# Shaping a minibinder for a Stenotrophomonas HEPN domain protein

The starting design is a 91-residue, three-helix minibinder that lays its third helix across a largely helical surface of the target, an Apea-like HEPN domain-containing protein from Stenotrophomonas. Every structure and binding outcome described here comes from computational prediction, not measurement.

Target sequence, possibly a single domain: MDLESHCVEGFAEPVAKPQSETWAKADVALIMLDTACKMFISGMHTLPILNLAAIAEETFGSILEHQGRRDDRAISELARKVLPQAPGVSREELFDFIYRQKNAIKHYNRQGETHVVLDSRALFYTLSMALRNCRQAGFKLSPAMNKVVTFIRARFPPGEGAE

Starting binder: MSISYDDFLEALASIIAILEKLEEEEEPSELLRKALRKARRLLRKFRRFKARSGGKGNDEEWEELVDELRDIADDLIYVMIFNHFLRYRRR

Predicted starting complex, target first:
Amino acid sequence: MDLESHCVEGFAEPVAKPQSETWAKADVALIMLDTACKMFISGMHTLPILNLAAIAEETFGSILEHQGRRDDRAISELARKVLPQAPGVSREELFDFIYRQKNAIKHYNRQGETHVVLDSRALFYTLSMALRNCRQAGFKLSPAMNKVVTFIRARFPPGEGAE
Amino acid sequence: MSISYDDFLEALASIIAILEKLEEEEEPSELLRKALRKARRLLRKFRRFKARSGGKGNDEEWEELVDELRDIADDLIYVMIFNHFLRYRRR
């Protein structure tokens, strides 16, 4: 029931003005990440979880960069720890490996790219990095987010059974 | 904000177990050795904290232990990414 419409004595004015909402981008990323964690705990489909986690990873990562803290971003931290132990590997090669599945889901219009191979480990990596970026940026983790940080590896350890 | 002592121990023990299994299966990287050393040190810190506090410790010290646990959980993921990436490159 629209209480405001009860006062209409014909429509002398045009249609009601459009409605819009303004959201802080950090709050959008928090909602995306919290929802991804709840879906993960509930065992929902991997693809929407990965997409929400990827959005959150990027947004919190960008927040860190705007704070002058690009090096605290999880992907930067990973590169710093991994590349010295992998001679001949470029930063670009590592980043392509990490982001490959997120990017493949987004791009259908490229010739020869009508299918995507989804590796379930990409969800774990992306969700973990999003949570890391969120923590580093100084945001409080929700209960669902804390549960995932603590126990994600116990349920689906990447690589242990995938050989 | 706070996790229980039992949840902390369960998570940390699980991380240590996974790292030890990875150490058995492959020649350990320095990344793995560092992660395992850090995780074992955290377990010792937790045991001292619990013994000293009788279950009611300093909130600031507990938050630091929980943050260390989260860091070690991230280190485990980085070890797993590294191992996965090396296998991927060989293909």

Along that helix, binder Asp71 and Asp74 form salt bridges with target Arg132 and Arg135. Binder Ile77 rests against target Ser128, binder Ile81 against target Leu78, Ile98 and Tyr125, and binder Phe85 against target Val89, Glu93, Leu94 and Phe97. The first helix reaches target Phe151 and Arg153, while the second meets target Lys81 and Gln85.

## Mutant 1

Q: How do E25R, E30T and Y88E affect the starting design?

A: The mutant outperforms it in silico and becomes the current lead. The contacts do little to explain why. Binder position 25 still has no steady partner, Thr30 keeps the backbone hydrogen bond to target Gln85, and Glu88 touches target Phe97 as the tyrosine did. Elsewhere, binder Ile77 gains contact with target Tyr125.

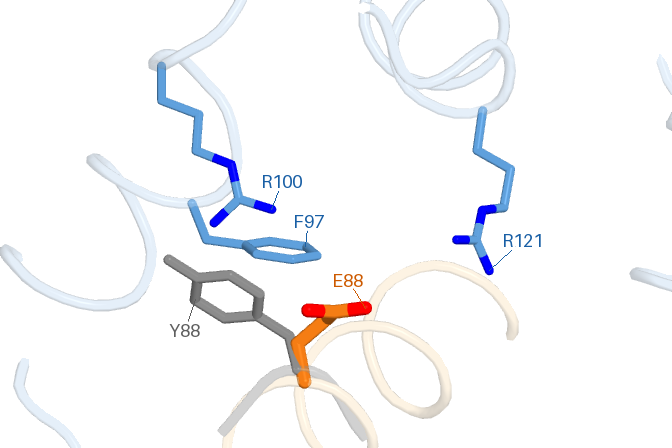
Y88E, with the old side chain in gray, the new one in orange, and target Phe97, Arg100 and Arg121 in blue. Here and below, any dashes link polar atoms that lie close in one sampled model; the text goes by what most predictions agree on, which may be fewer bonds.

## Mutant 2

Q: What happens with D7A and I77E?

A: This mutant scores far below the current lead. Binder Ala7 loses the aspartate's contact with target Phe151. Binder Glu77 hydrogen-bonds to target Ser128 but gives up isoleucine's packing against that serine and target Tyr125, and the pose shifts. A hydrogen bond may not repay the cost of burying a charge, though neither mutation is tested alone.

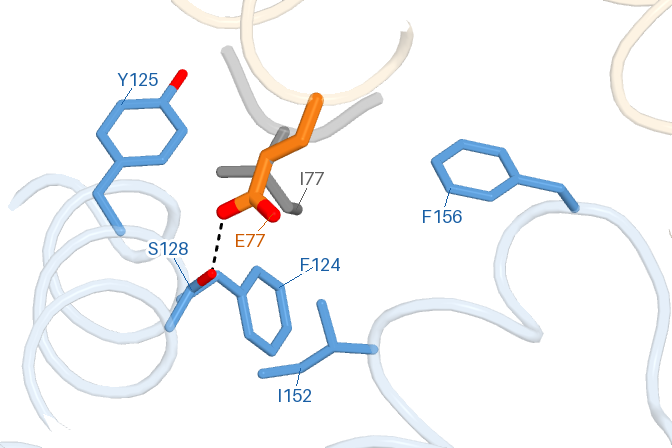
I77E beside target Phe124, Tyr125 and Ser128.

## Mutant 3

Q: How does the design respond to D74E and I77L?

A: The modelled interface deteriorates sharply, so neither is kept. Binder Glu74 retains the salt bridges to target Arg132 and Arg135, and binder Leu77 adds target Phe124 to isoleucine's contacts. However, binder Asp71 loses its bridge to target Arg132, and binder Tyr78 its hydrogen bond to target Glu77. Extra length or different branching may disturb neighbours even when the chemistry is conserved.

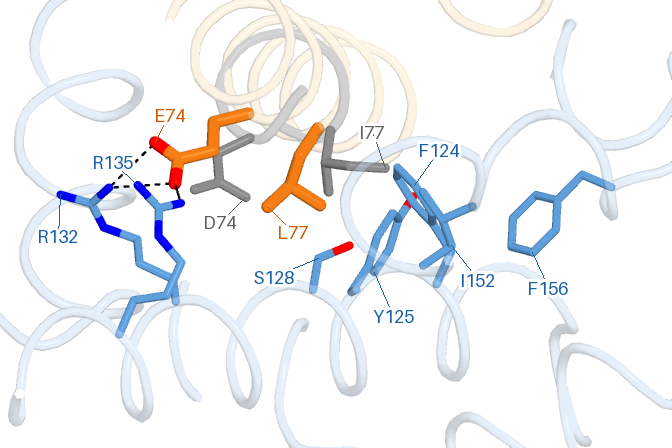
D74E and I77L with target Phe124, Tyr125, Ser128, Arg132 and Arg135.

## Mutant 4

Q: What is the effect of M80F with F85M?

A: The mutant scores about level with the current lead, which stays. Binder Phe80 reaches target Phe156, whereas methionine only grazed target Tyr125. Binder Met85 keeps target Val89, Leu94 and Phe97 but loses Glu93. A flexible nonpolar side chain seems adequate at position 85, although a gain and a loss could be cancelling.

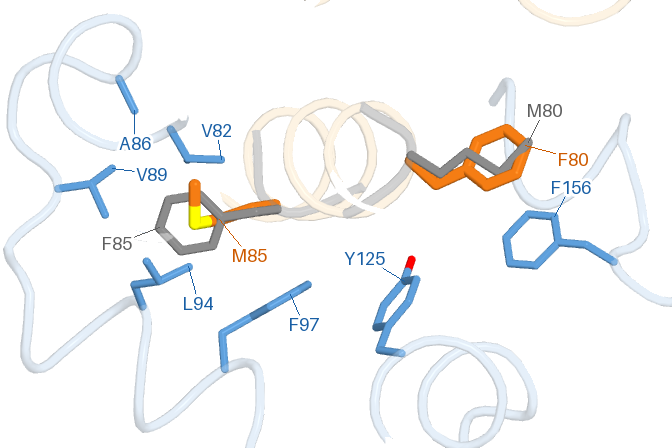
M80F and F85M with target Val89, Leu94, Phe97 and Phe156.

## Mutant 5

Q: Where do K21W, D67R and E88I leave the design?

A: It is expected to be a much weaker binder, and the mutations are dropped. Binder Trp21 finds a new contact with target Pro158, and binder Ile88 stays against target Phe97. Binder Arg67 loses the aspartate's faint contact with target Arg135, possibly through charge repulsion. Binder Asp7 and Ala11 also leave target Phe151, so the cause is hard to place.

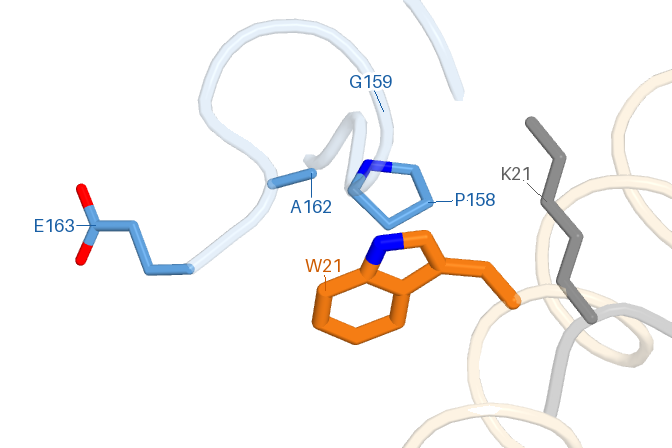
K21W near target Pro158, Gly159, Ala162 and Glu163.

## Mutant 6

Q: What follows from A73H and M80L?

A: The modelled interface improves, making this the current lead. Binder Ala73 only brushed target Val149, while histidine lies against target Phe124, Val149 and Ile152. Binder Leu80 trades methionine's marginal contact with target Tyr125 for packing against target Phe156. Filling these nonpolar surfaces plausibly outweighs the first helix's lost contacts with target Phe151 and Arg153.

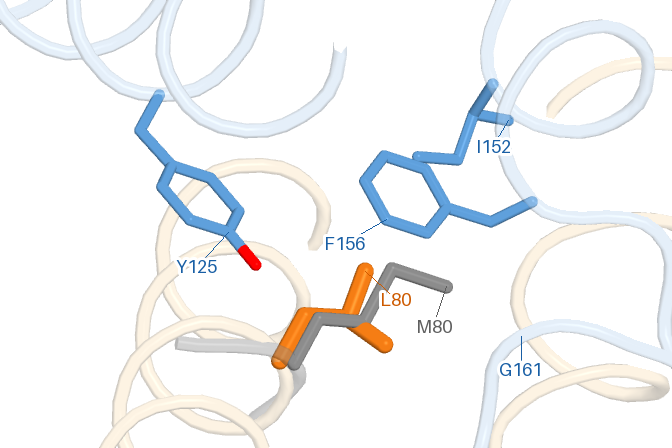
M80L among target Tyr125, Ile152 and Phe156.

## Mutant 7

Q: How does a mutant carrying E26W and H73F compare?

A: It performs about the same in silico and is not adopted. Binder position 26, in a loop, has no steady target contact with either side chain. Binder Phe73 covers target Phe124, Val149 and Ile152 as histidine did, and adds Ser128. This suggests that a ring's bulk matters more here than its polarity.

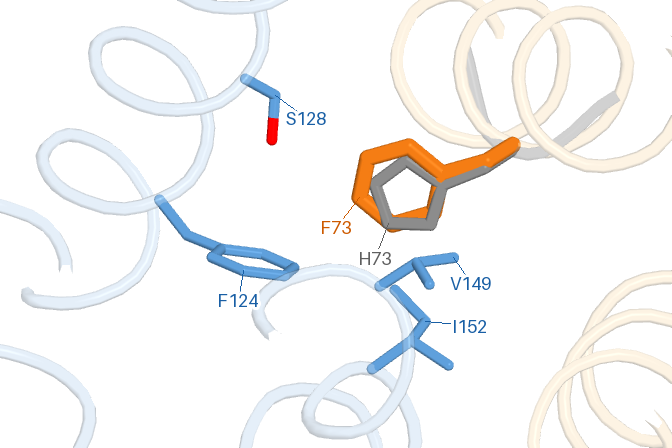
H73F with target Phe124, Ser128, Val149 and Ile152.

## Mutant 8

Q: What do L69I and F85W do?

A: The mutant underperforms by a wide margin in silico and is set aside. Binder Ile69 loses leucine's contact with target Val149. Binder Trp85 keeps target Val89 and Phe97 but loses Glu93 and Leu94. The larger ring may fit this patch poorly, though either mutation could be responsible.

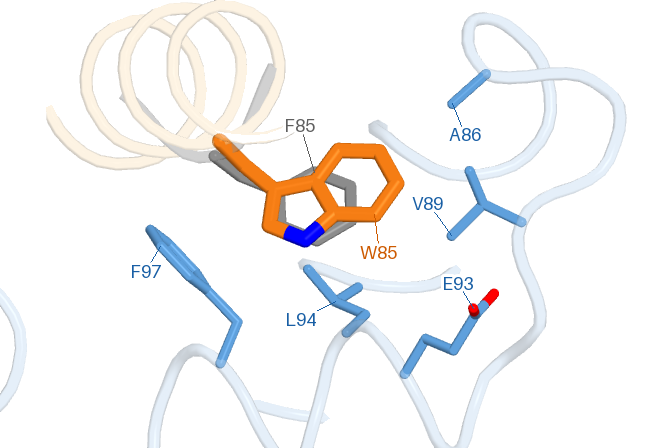
F85W beside target Val89, Glu93, Leu94 and Phe97.

## Mutant 9

Q: How does the design fare with F8R and R70Y?

A: It scores above the current lead and replaces it. Binder Arg8 hydrogen-bonds to target Thr150, where phenylalanine had no steady contact. Binder Tyr70 removes a positive charge from beside target Arg135, keeps the contacts with target Arg135, Leu141 and Asn146, and adds Val149. Binder Ile3 also settles against target Lys147, Thr150 and Phe151. Reduced repulsion and a better anchored N-terminal end may both contribute.

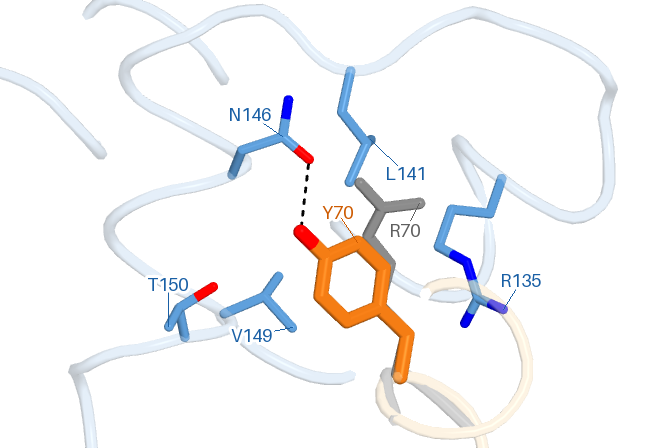
R70Y with target Arg135, Leu141, Asn146 and Val149.

## Mutant 10

Q: What comes of combining D74T and F85L?

A: Predicted binding is essentially unchanged, and the current lead stands. Binder Thr74 still touches target Arg132 but forfeits the salt bridges to it and to target Arg135. Binder Leu85 holds target Val89 and Phe97 while losing Glu93 and Leu94. The bridges therefore look dispensable. Tryptophan at position 85 loses the same partners as leucine, so that loss alone is unlikely to explain mutant 8.

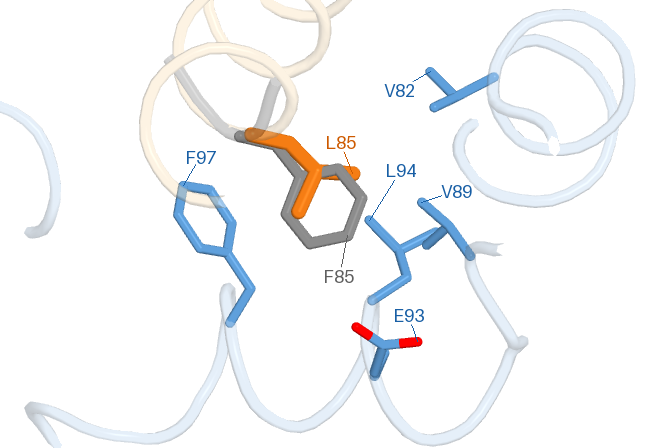
F85L beside target Val89, Glu93, Leu94 and Phe97.

## Mutant 11

Q: What is the result of L76Q, Y78L and F82L?

A: The mutant scores far below the current lead and cannot be placed reliably on the target, so its contacts are unknown. In the current lead, binder Leu76 meets target Arg153 and Phe156, and binder Phe82 meets target Val82 and Gln85. Binder Tyr78 lies against target Leu78 and Lys81 and hydrogen-bonds to target Glu77 and the Ala74 backbone. Removing both rings while making position 76 polar probably strips away too much central packing.

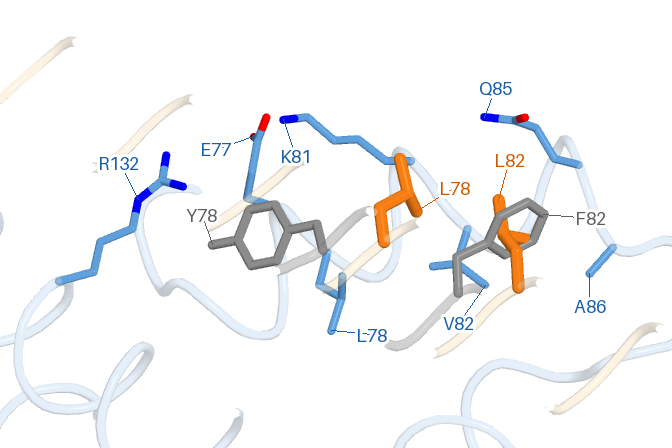
Y78L and F82L with target Glu77, Leu78, Lys81, Val82 and Gln85.

## Mutant 12

Q: How do I18E, S29H and F85H change the prediction?

A: A much weaker binder is expected, with no dependable binding arrangement, and nothing is carried forward. Before mutation, binder Ile18 rests against target Arg153, Phe156 and Gly161, binder Ser29 skims target Gln85, and binder Phe85 covers the patch around target Leu94. Polar replacements at positions 18 and 85 may undermine hydrophobic packing, but their effects cannot be separated.

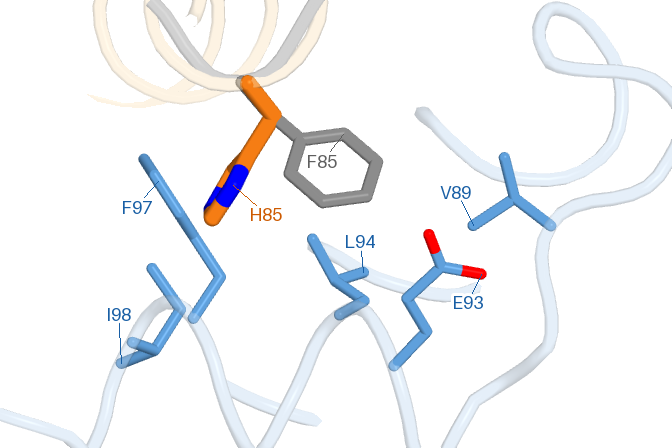
F85H, with the mutant laid onto the earlier design's pose, near target Val89, Leu94, Phe97 and Ile98.

## Mutant 13

Q: What happens when A11V, I81V and F82Y come together?

A: The modelled interface deteriorates greatly, leaving the current lead in place. Binder Val11 keeps target Thr150 and adds Val149, while binder Ile3 and Asp7 lose target Phe151. Binder Val81 exchanges target Ile98 for Val82 and Phe97, and binder Tyr82 exchanges target Val82 for Ala86. Small changes in size and polarity may be enough to unsettle a close fit.

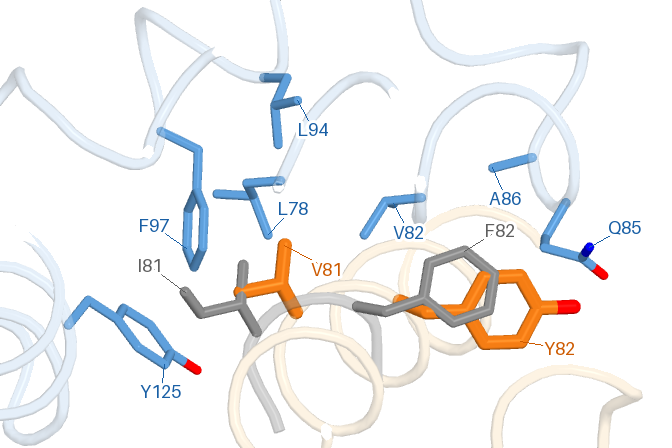
I81V and F82Y with target Leu78, Val82, Gln85, Ala86 and Tyr125.

## Mutant 14

Q: What effect do I15R, K21R and I77K have?

A: The mutant underperforms heavily in silico and is discarded. Binder Arg15 replaces packing against target Arg153 with a hydrogen bond to its backbone, and binder Arg21 loses a faint contact with target Glu163. Binder Lys77 only grazes target Ser128 and Phe156, where isoleucine sat against target Tyr125 and Ser128. The pose shifts, as in mutant 2. Together with mutant 3, this suggests that position 77 needs isoleucine's shape as well as its nonpolar character.

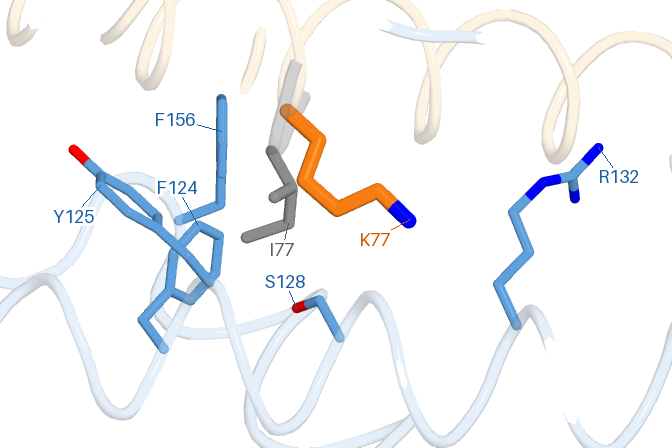
I77K near target Tyr125, Ser128, Arg132 and Phe156.

## Mutant 15

Q: How does the pairing of Y70F and D74T fare?

A: It roughly matches the current lead in silico and is not kept. Binder Phe70 loses the hydrogen bond to target Asn146 but adds contacts with target Leu131 and Arg132. Binder Thr74 again gives up its salt bridges. The ring at position 70 appears more important than its hydroxyl.

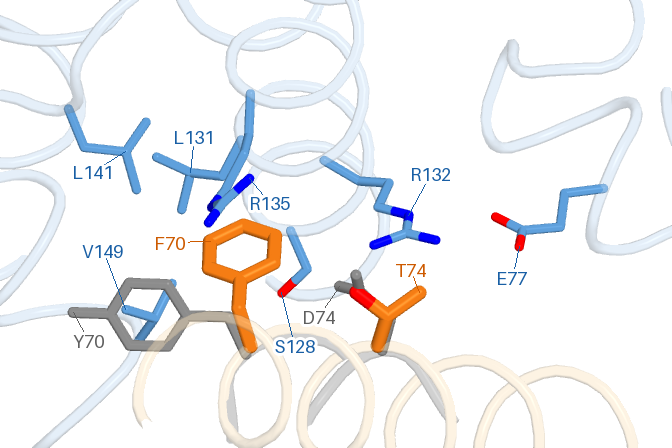
Y70F and D74T with target Leu131, Arg132, Arg135, Leu141 and Val149.

## The resulting design

Mutant 9 is the best overall, carrying F8R, E25R, E30T, R70Y, A73H, M80L and Y88E. It scores far above the starting design, and its interface is predicted with confidence.

Final sequence: MSISYDDRLEALASIIAILEKLEEREEPSTLLRKALRKARRLLRKFRRFKARSGGKGNDEEWEELVDELYDIHDDLIYVLIFNHFLRERRR

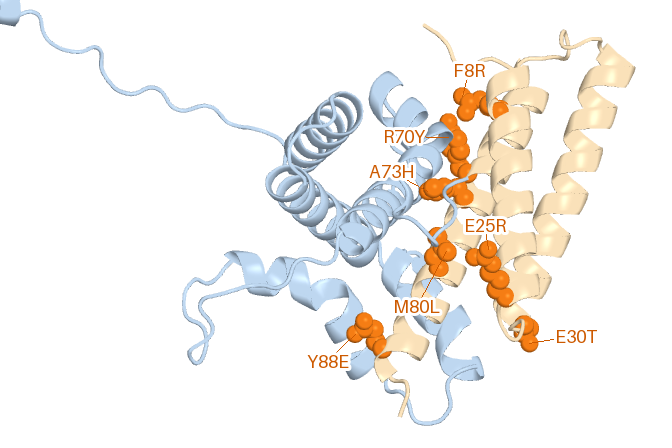
The whole final complex, with the target in pale blue, the binder in pale orange, and side chains that differ from the start as orange spheres.

## What this target wants from a binder

The predictions favor a closely fitted third helix, supported by N-terminal contacts around target Thr150 and Phe151. Because every mutant combines mutations, each positional preference is an inference.

At the centre, the favored designs keep binder Ile77 against target Tyr125 and Ser128, alongside binder Leu76, Tyr78, Ile81 and Phe82. They place an uncharged aromatic at binder position 70 beside target Arg135, histidine or phenylalanine at 73 against target Val149, and a nonpolar side chain at 80 that reaches target Phe156. Binder position 85 accepts phenylalanine, methionine or leucine, and position 74 accepts aspartate or threonine.

The predictions disfavor combinations that bring charge or different branching to binder position 77, a longer acid to 74, or tryptophan or histidine to 85, as well as those that trim the central packing residues. Overall, they favor filling open nonpolar surface while leaving the existing fit undisturbed.